User: What stands out at this site is a serine in a loop of the target, met by the binder's main chain rather than by one of its side chains. The target is a high-potential iron-sulfur protein from Verrucomicrobiota, one of a family of small electron carriers, and the binder is a nanobody.
Target sequence: MNNRRQFLSRLVAGVPATMAGLAIAQTPPPPPVVKLEESDPVAMALGYKTDTTKVDSTKYPQHKPDQICADCALLTGAVKDGYAPCSAFGNKLVTEKGWCSVYVKRPEPAK
Starting nanobody sequence: DVQLVESGGGLVQPGGSLRLSCAASESDFSKNIMAWYRQGPGEQRELVAVIEPDGTPAYADSVKGRFTISRDNAKNMVYLLMSNLRPEDTAVYYCNRAGRKPWGQGTQVTVSS

Structure prediction before any mutation:
Amino acid sequence: MNNRRQFLSRLVAGVPATMAGLAIAQTPPPPPVVKLEESDPVAMALGYKTDTTKVDSTKYPQHKPDQICADCALLTGAVKDGYAPCSAFGNKLVTEKGWCSVYVKRPEPAK
Amino acid sequence: DVQLVESGGGLVQPGGSLRLSCAASESDFSKNIMAWYRQGPGEQRELVAVIEPDGTPAYADSVKGRFTISRDNAKNMVYLLMSNLRPEDTAVYYCNRAGRKPWGQGTQVTVSS
């Protein structure tokens, strides 16, 4: 009896909005709220530290103390409460003052 | 331009095995950390395994002991040998330069009885 709205959903096979629609991008899944742990095996493999000043520069000679996640090109969102999602780690949250071995400085923004 | 072409996916039964391949058209491939990611339905892309230029691997806990990443720097290839597959391994698998654009199309792995 109360199937009507749901079962206009039975028009799903013929739902014209997605089929007839322009190439509209699907809404991405919600971002994870999972913080990356330094103890995570893949975080350790990439040399992730929550504080760039703690990086072992003997192991990572490319590291410089002014390199931080906050200005890394691999971030996929803005820094919020000291954290940001990073594409290297599947959008897990890295610290803004952190670093990892695949750090890439973000291009200078227009003035 | 860097191009990444993943292949080797398919439909397998639980407990089965697959070997994924990634061909990279990158002139400095041998200097880069390479990685495999996967994205299940409605999920974010997940880092699964990494491999350093010298071949040293590391794995996410969810796949450790079942997956093996390897590389062939002479051929610009990265591989992922997946063993003892489970339904939760169902995903599109991507190889990548540790989170850098561009991304390939990926290869679908479906684990279903």
Which serine is it, and what surrounds it?

Reply: It is the target's S87, which takes a hydrogen bond from the backbone of the binder's G99, in CDR3. Residues are numbered sequentially along each chain, not by an antibody scheme. All of this, structures and outcomes alike, is computed by a structure prediction model and untested at the bench.

Around that bond, the binder's A98 packs against the target's V102, and R100 lies on L74. In CDR1, I33 touches L46 and V102. From the framework, Y37 packs on A88 and its side chain hydrogen-bonds to that residue's backbone; Q44 packs on P31 and hydrogen-bonds to N91; L47 covers V42 and F89; D61 rests on P41. The target's P41, V42, A45 and L46 are helical, so the binder faces a largely greasy helix beside several loops.

User: Start at that glycine. Evaluate G99->S: better binder, worse binder, or equivalent?

Reply: Worse binder, by a large predicted margin, so the starting design remains the best design so far. G99 offers S87 its backbone and has no side chain. With S99 the model finds no placement it trusts, so no replacement contact can be read. Serine still has a backbone, so the likely problem is the added side chain, small as it is.

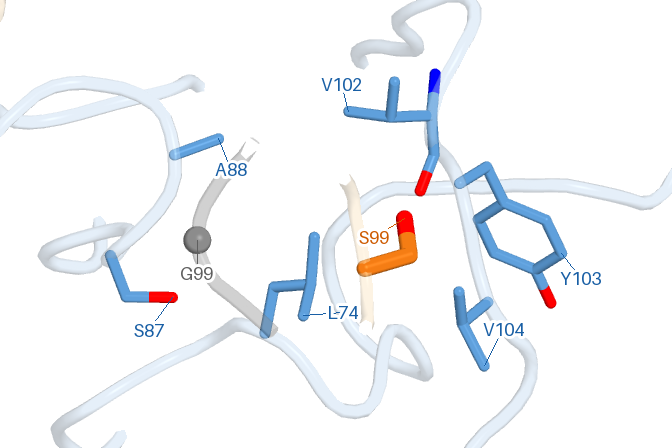
G99->S in close-up near the target's S87, A88 and L74, laid onto the earlier design's pose, with the old side chain gray, the new one orange and the target blue. Throughout, dashed lines are the polar contacts of just the one model drawn; the text goes by what most predictions agree on, which may be fewer bonds.

User: Next, two neighbors in CDR3 change together: A98->Q and G99->L. Does this variant hold on to the target more tightly?

Reply: Seemingly not; its predicted grip loosens greatly, and the starting design stays in front. Before the change, A98 packs on V102 while G99 bonds to S87. Afterwards neither Q98 nor L99 has a dependable modelled position. Both new side chains are much larger than the old ones, and crowding is a plausible cause, but this trial can't divide the blame between them.

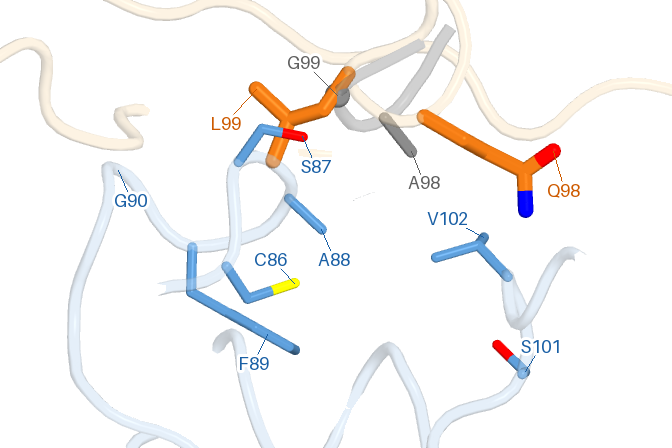
A98->Q and G99->L near the target's S87, F89 and V102, laid onto the earlier design's pose.

User: Now tell me what A58->L in CDR2, combined with G99->L in CDR3, does to affinity for the target.

Reply: Lowers it, and by a lot, according to the prediction; the starting design is kept. A58 only grazes the target's P41, V42 and A45, whereas G99 makes the bond to S87. The model is unsure where either leucine goes. A bulky side chain in place of G99 may be enough to cause this, but A58->L isn't tested alone, so its own effect stays unknown.

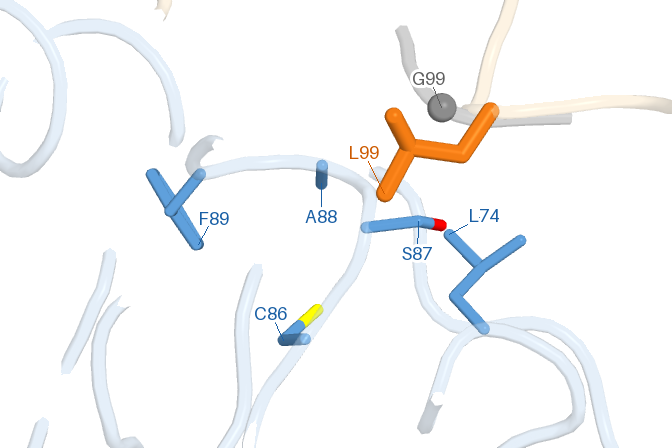
The G99->L part of the pair near the target's L74, S87 and F89, laid onto the earlier design's pose.

User: Would the R100->N variant, at the next CDR3 position, bind the target less well than the best design so far?

Reply: Yes, far less well, as modelled, so R100 stays. The arginine's long side chain lies against the target's L74. No reliable position emerges for N100, and so no contact to compare. Asparagine is shorter and uncharged, and probably can't cover L74 in the same way.

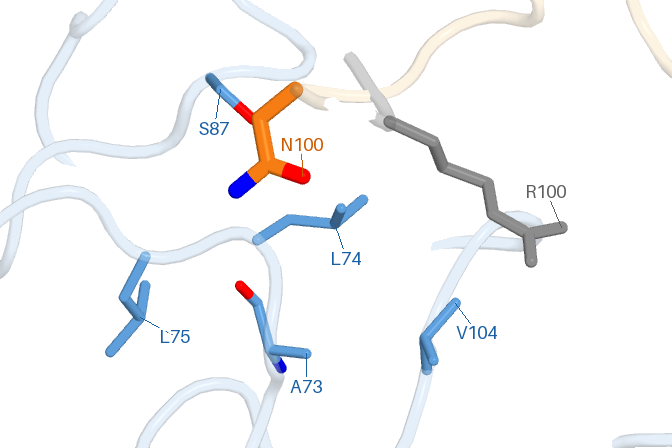
R100->N near the target's L74, S87 and V104, laid onto the earlier design's pose.

User: Over in CDR2, should I expect E52->F to leave binding to the target intact, or change it?

Reply: Change it, for the worse, and the predicted drop is large; E52 is retained. Yet E52 has only a faint contact with the target's A45, and F52 has equally faint ones with A45 and L46. On paper the aromatic ring reaches slightly more of the target. The contacts don't explain the result, so the lesson is limited: a greasy side chain near a greasy helix is no guarantee of a gain.

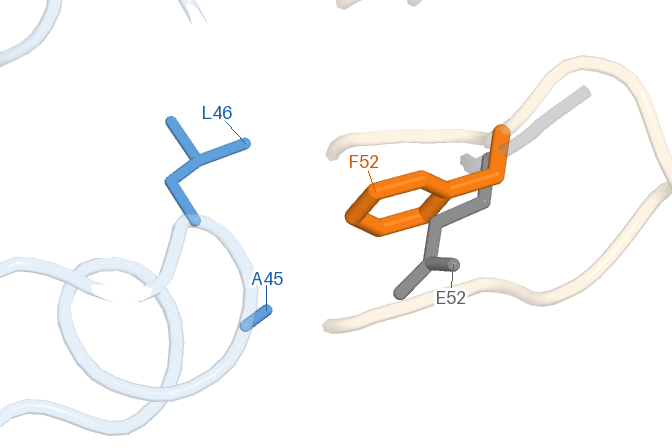
E52->F near the target's A45 and L46.

User: Back to CDR3, with one replacement this time. Evaluate A98->P: better binder, worse binder, or equivalent?

Reply: Worse binder, again by a wide predicted margin, and A98 is kept. The alanine sits snugly on the target's V102. With P98, the model can't place the residue with confidence, so that contact can't be assumed to survive. Proline is nonpolar too, so polarity is an unlikely culprit; its greater size is a likelier one.

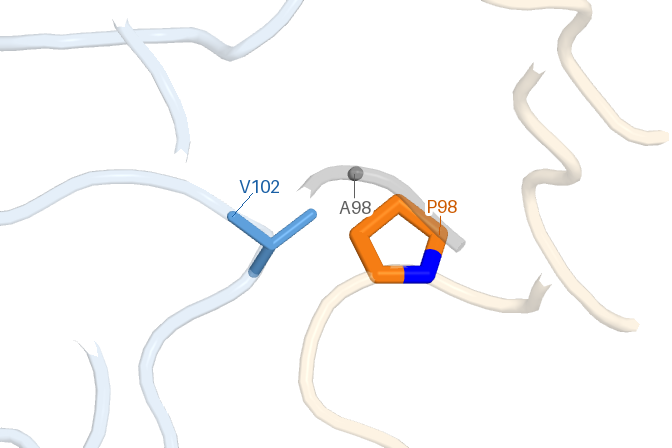
A98->P near the target's V102.

User: At the end of CDR2, does the Y59->V variant hold on to the target more tightly?

Reply: Seemingly yes: the prediction favors it clearly, though not enormously. Y59->V is carried forward, and this variant becomes the best design so far. The contacts hardly move. Y59 skims the target's P41 and V42, and V59 does the same. They don't account for the gain, though a smaller, purely nonpolar side chain may simply suit this edge of the helix better than a large aromatic one with a hydroxyl.

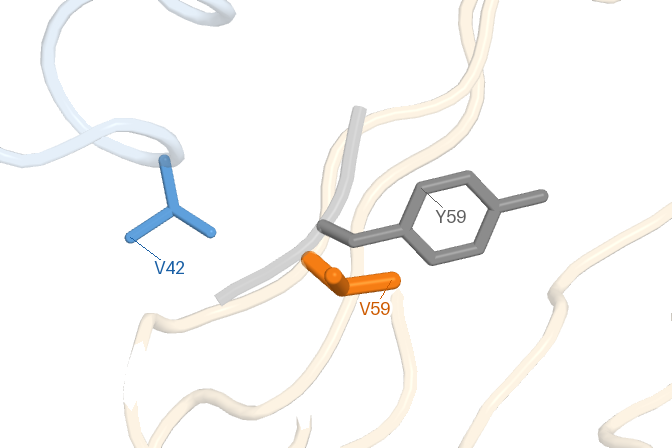
Y59->V near the target's V42.

User: With V59 in place, tell me what A98->L does to affinity for the target.

Reply: Lowers it, with a large predicted loss, so A98 and V59 both stay. Here the contacts are readable. A98 touches only V102, while L98 packs on both L46 and V102. However, the whole binder shifts in the model, and I33 in CDR1 loses its own contact with V102. The larger leucine seems to gain its contact at a neighbor's expense.

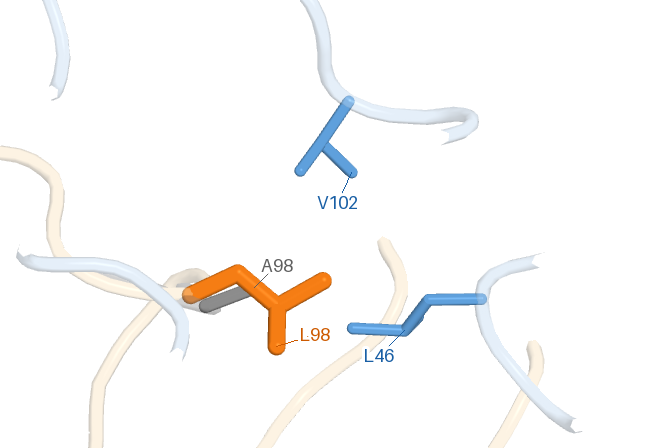
A98->L near the target's L46 and V102, with the old binder laid onto the new pose.

User: Two nonpolar residues are exchanged for close relatives: I33->V in CDR1 and V50->I in CDR2. Would this variant bind the target less well than the best design so far?

Reply: Yes, less well, by a plain rather than a huge predicted margin; the Y59->V design stands. I33 packs on L46 and V102, but V33 keeps only V102. V50 packs on L46, while I50 moves to A45. Together, the two replacements give up both of these contacts with L46, which may be the cost. The trial can't say which one matters more.

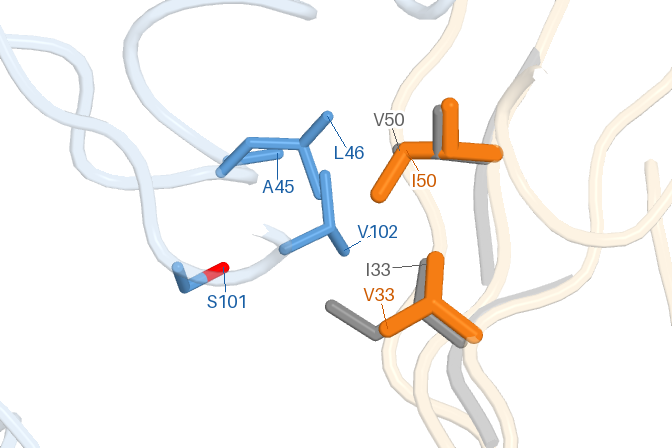
I33->V and V50->I near the target's A45, L46 and V102.

User: G99 again, with the smallest side chain available. Should I expect G99->A to leave binding to the target intact, or change it?

Reply: Change it, for the worse, and the predicted loss is large, so G99 remains. The glycine's backbone bond to S87 is the contact at stake, and A99 has no trustworthy modelled position from which to judge it. Alanine adds just one methyl group. Since serine also fails here on its own, the inference is that this spot tolerates almost no extra bulk.

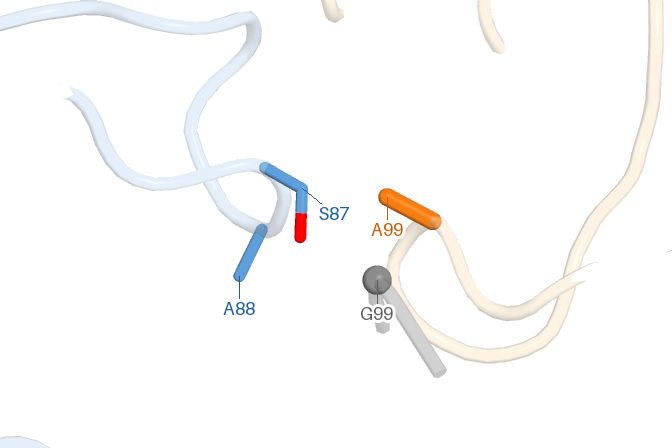
G99->A near the target's S87 and A88.

User: Position 59 now holds valine. Evaluate V59->I: better binder, worse binder, or equivalent?

Reply: Worse binder, by a plain predicted margin; V59 is kept. I59 brushes the same two target residues as V59, P41 and V42, just as lightly, so the contacts don't show why. Isoleucine is equally nonpolar but one carbon larger. Alongside the earlier tyrosine result, this hints that compactness counts here.

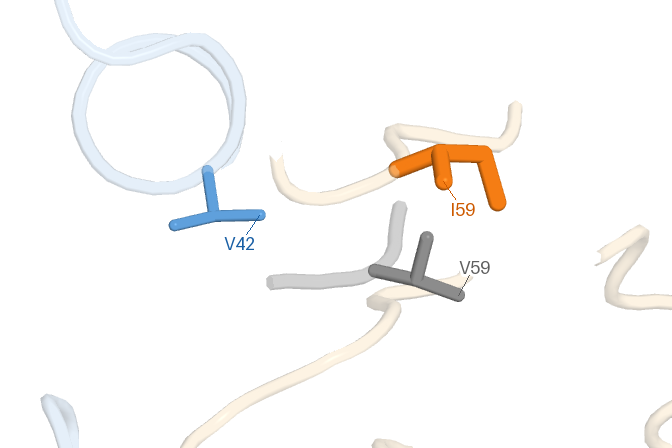
V59->I near the target's V42.

User: Now G99->A and R100->Y together in CDR3. Does this variant hold on to the target more tightly?

Reply: Seemingly not; its predicted grip loosens greatly, and the Y59->V design holds its place. The starting contacts are G99's bond to S87 and R100's packing on L74. Neither A99 nor Y100 settles into a position the model is sure of. G99->A alone already brings a large predicted loss, so this pair says little about whether tyrosine could cover L74.

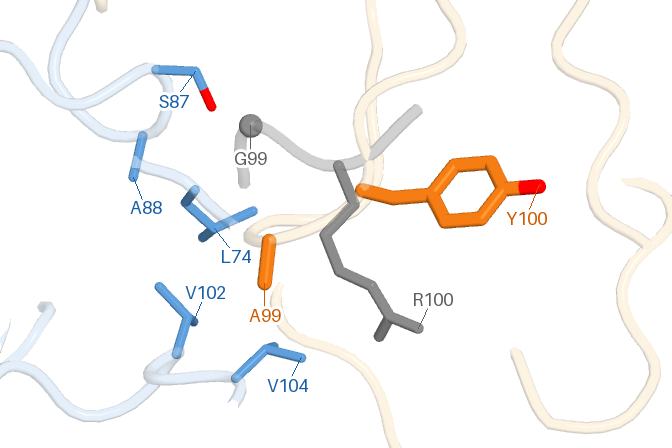
G99->A and R100->Y near the target's L74, S87 and V102, laid onto the earlier design's pose.

User: In CDR1, tell me what I33->L does to affinity for the target.

Reply: Lowers it, plainly but not drastically, in the prediction; I33 stays. I33 reaches both L46 and V102, while L33 keeps L46 and loses V102. Elsewhere, the framework residue Q44 loses its hydrogen bond to the target's N91. Leucine is the same size and just as nonpolar, so the side chain's shape probably matters here.

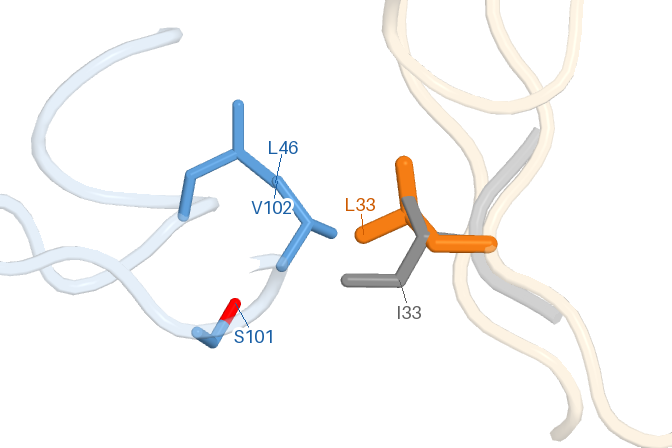
I33->L near the target's L46, S101 and V102.

User: Two CDR2 positions change at once: V50->P and A58->T. Would this variant bind the target less well than the best design so far?

Reply: No, it would bind better, by a clear predicted margin. Both replacements are carried forward with V59, giving a new best design so far. V50 packs on L46, whereas P50 packs on V42. A58 merely grazes P41, V42 and A45, while T58 packs properly on P41 and A45. Threonine's larger side chain plausibly fills space that alanine leaves open, but the pair arrives together, so neither can claim the gain.

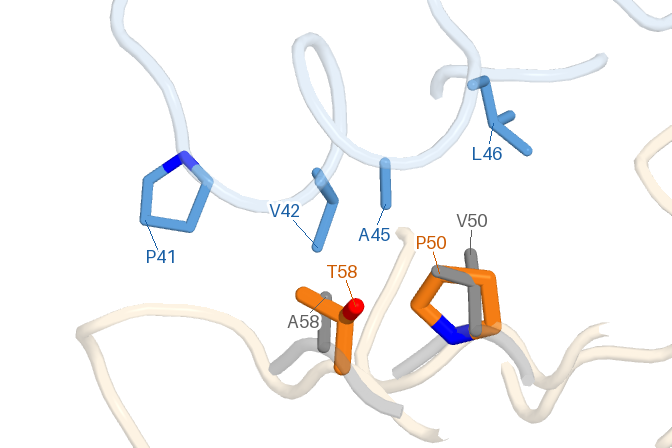
V50->P and A58->T near the target's P41, V42, A45 and L46.

User: That leaves proline at position 50. Should I expect P50->E to leave binding to the target intact, or change it?

Reply: Change it, for the worse, with a large predicted loss, so P50 is kept. The proline rests on V42, a nonpolar residue of the target's helix. For E50 the model offers no position worth trusting. A negative charge has little to gain against such a greasy surface, which is the likely reason.

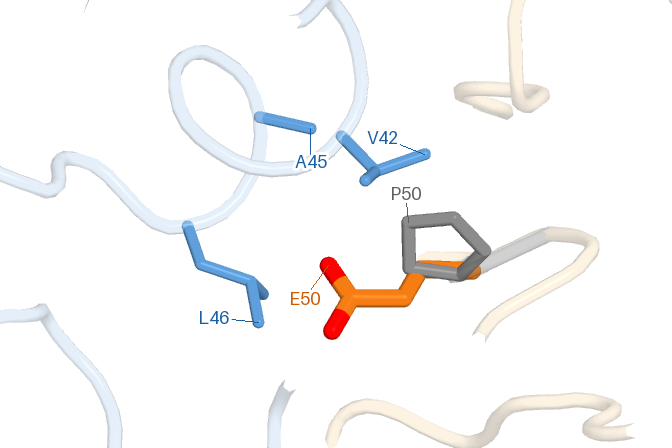
P50->E near the target's V42, A45 and L46, laid onto the earlier design's pose.

User: And in CDR3, G99->A with R100->W. Evaluate the pair: better binder, worse binder, or equivalent?

Reply: Worse binder, by a large predicted margin; G99 and R100 both stay. They supply the bond to S87 and the packing on L74, and the model can't confidently place A99 or W100. As with the tyrosine pair, G99->A is damaging enough by itself in the predictions to hide whatever tryptophan might do on L74.

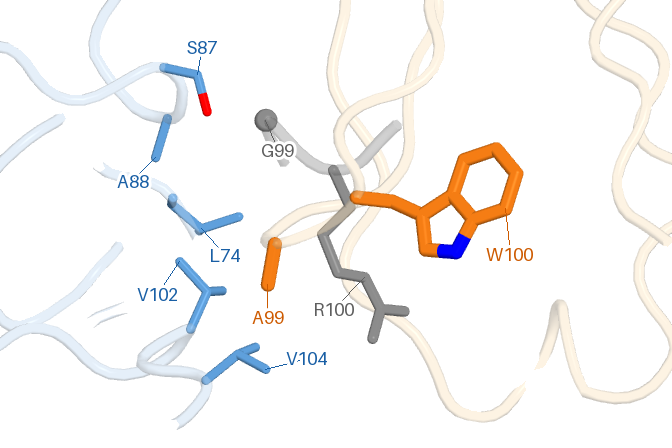
G99->A and R100->W near the target's L74, S87 and V102, laid onto the earlier design's pose.

User: So which design comes out on top overall?

Reply: The one carrying Y59->V, V50->P and A58->T, which is predicted to bind far better than the starting nanobody.
Final nanobody sequence: DVQLVESGGGLVQPGGSLRLSCAASESDFSKNIMAWYRQGPGEQRELVAPIEPDGTPTVADSVKGRFTISRDNAKNMVYLLMSNLRPEDTAVYYCNRAGRKPWGQGTQVTVSS

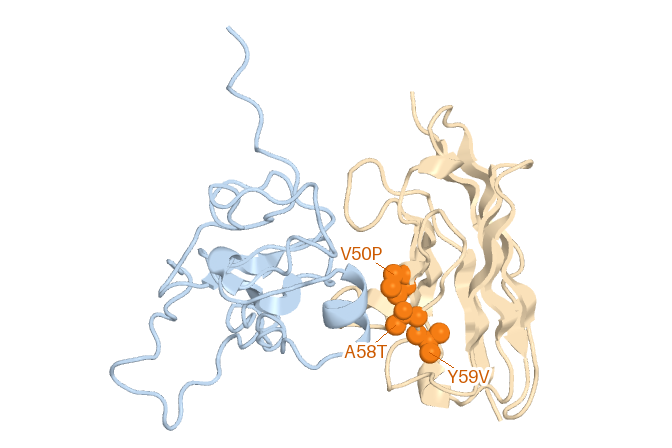
The whole final complex, with the target pale blue, the binder pale orange and the side chains that differ from the start shown as orange spheres.

User: What does this target want from a binder, then?

Reply: The predictions favor a small, closely fitted CDR3 beside a nonpolar CDR2.

Keep glycine at 99, where its backbone meets S87: alanine and serine each bring a large predicted loss alone, and leucine fares no better in combinations. Keep 98 small, on V102; proline and leucine both lose heavily there, and glutamine does too, though only alongside G99->L. Keep arginine at 100 over L74. Asparagine fails there, while tyrosine and tryptophan never get a fair test.

In CDR1, isoleucine at 33 spans L46 and V102. Leucine does worse, and so does valine, though valine is tried only together with V50->I.

Against the helix, use proline at 50 and threonine at 58, credited as a pair, and avoid a negative charge at 50. At 59, compact valine is favored over tyrosine and isoleucine. Leave E52 alone rather than swapping in phenylalanine, even though the contacts don't say why.

The framework residues Y37, Q44, L47 and D61 also touch the target but are never varied, so their importance is untested. Q44's hydrogen bond to N91 is absent from the final modelled interface, so it doesn't look essential.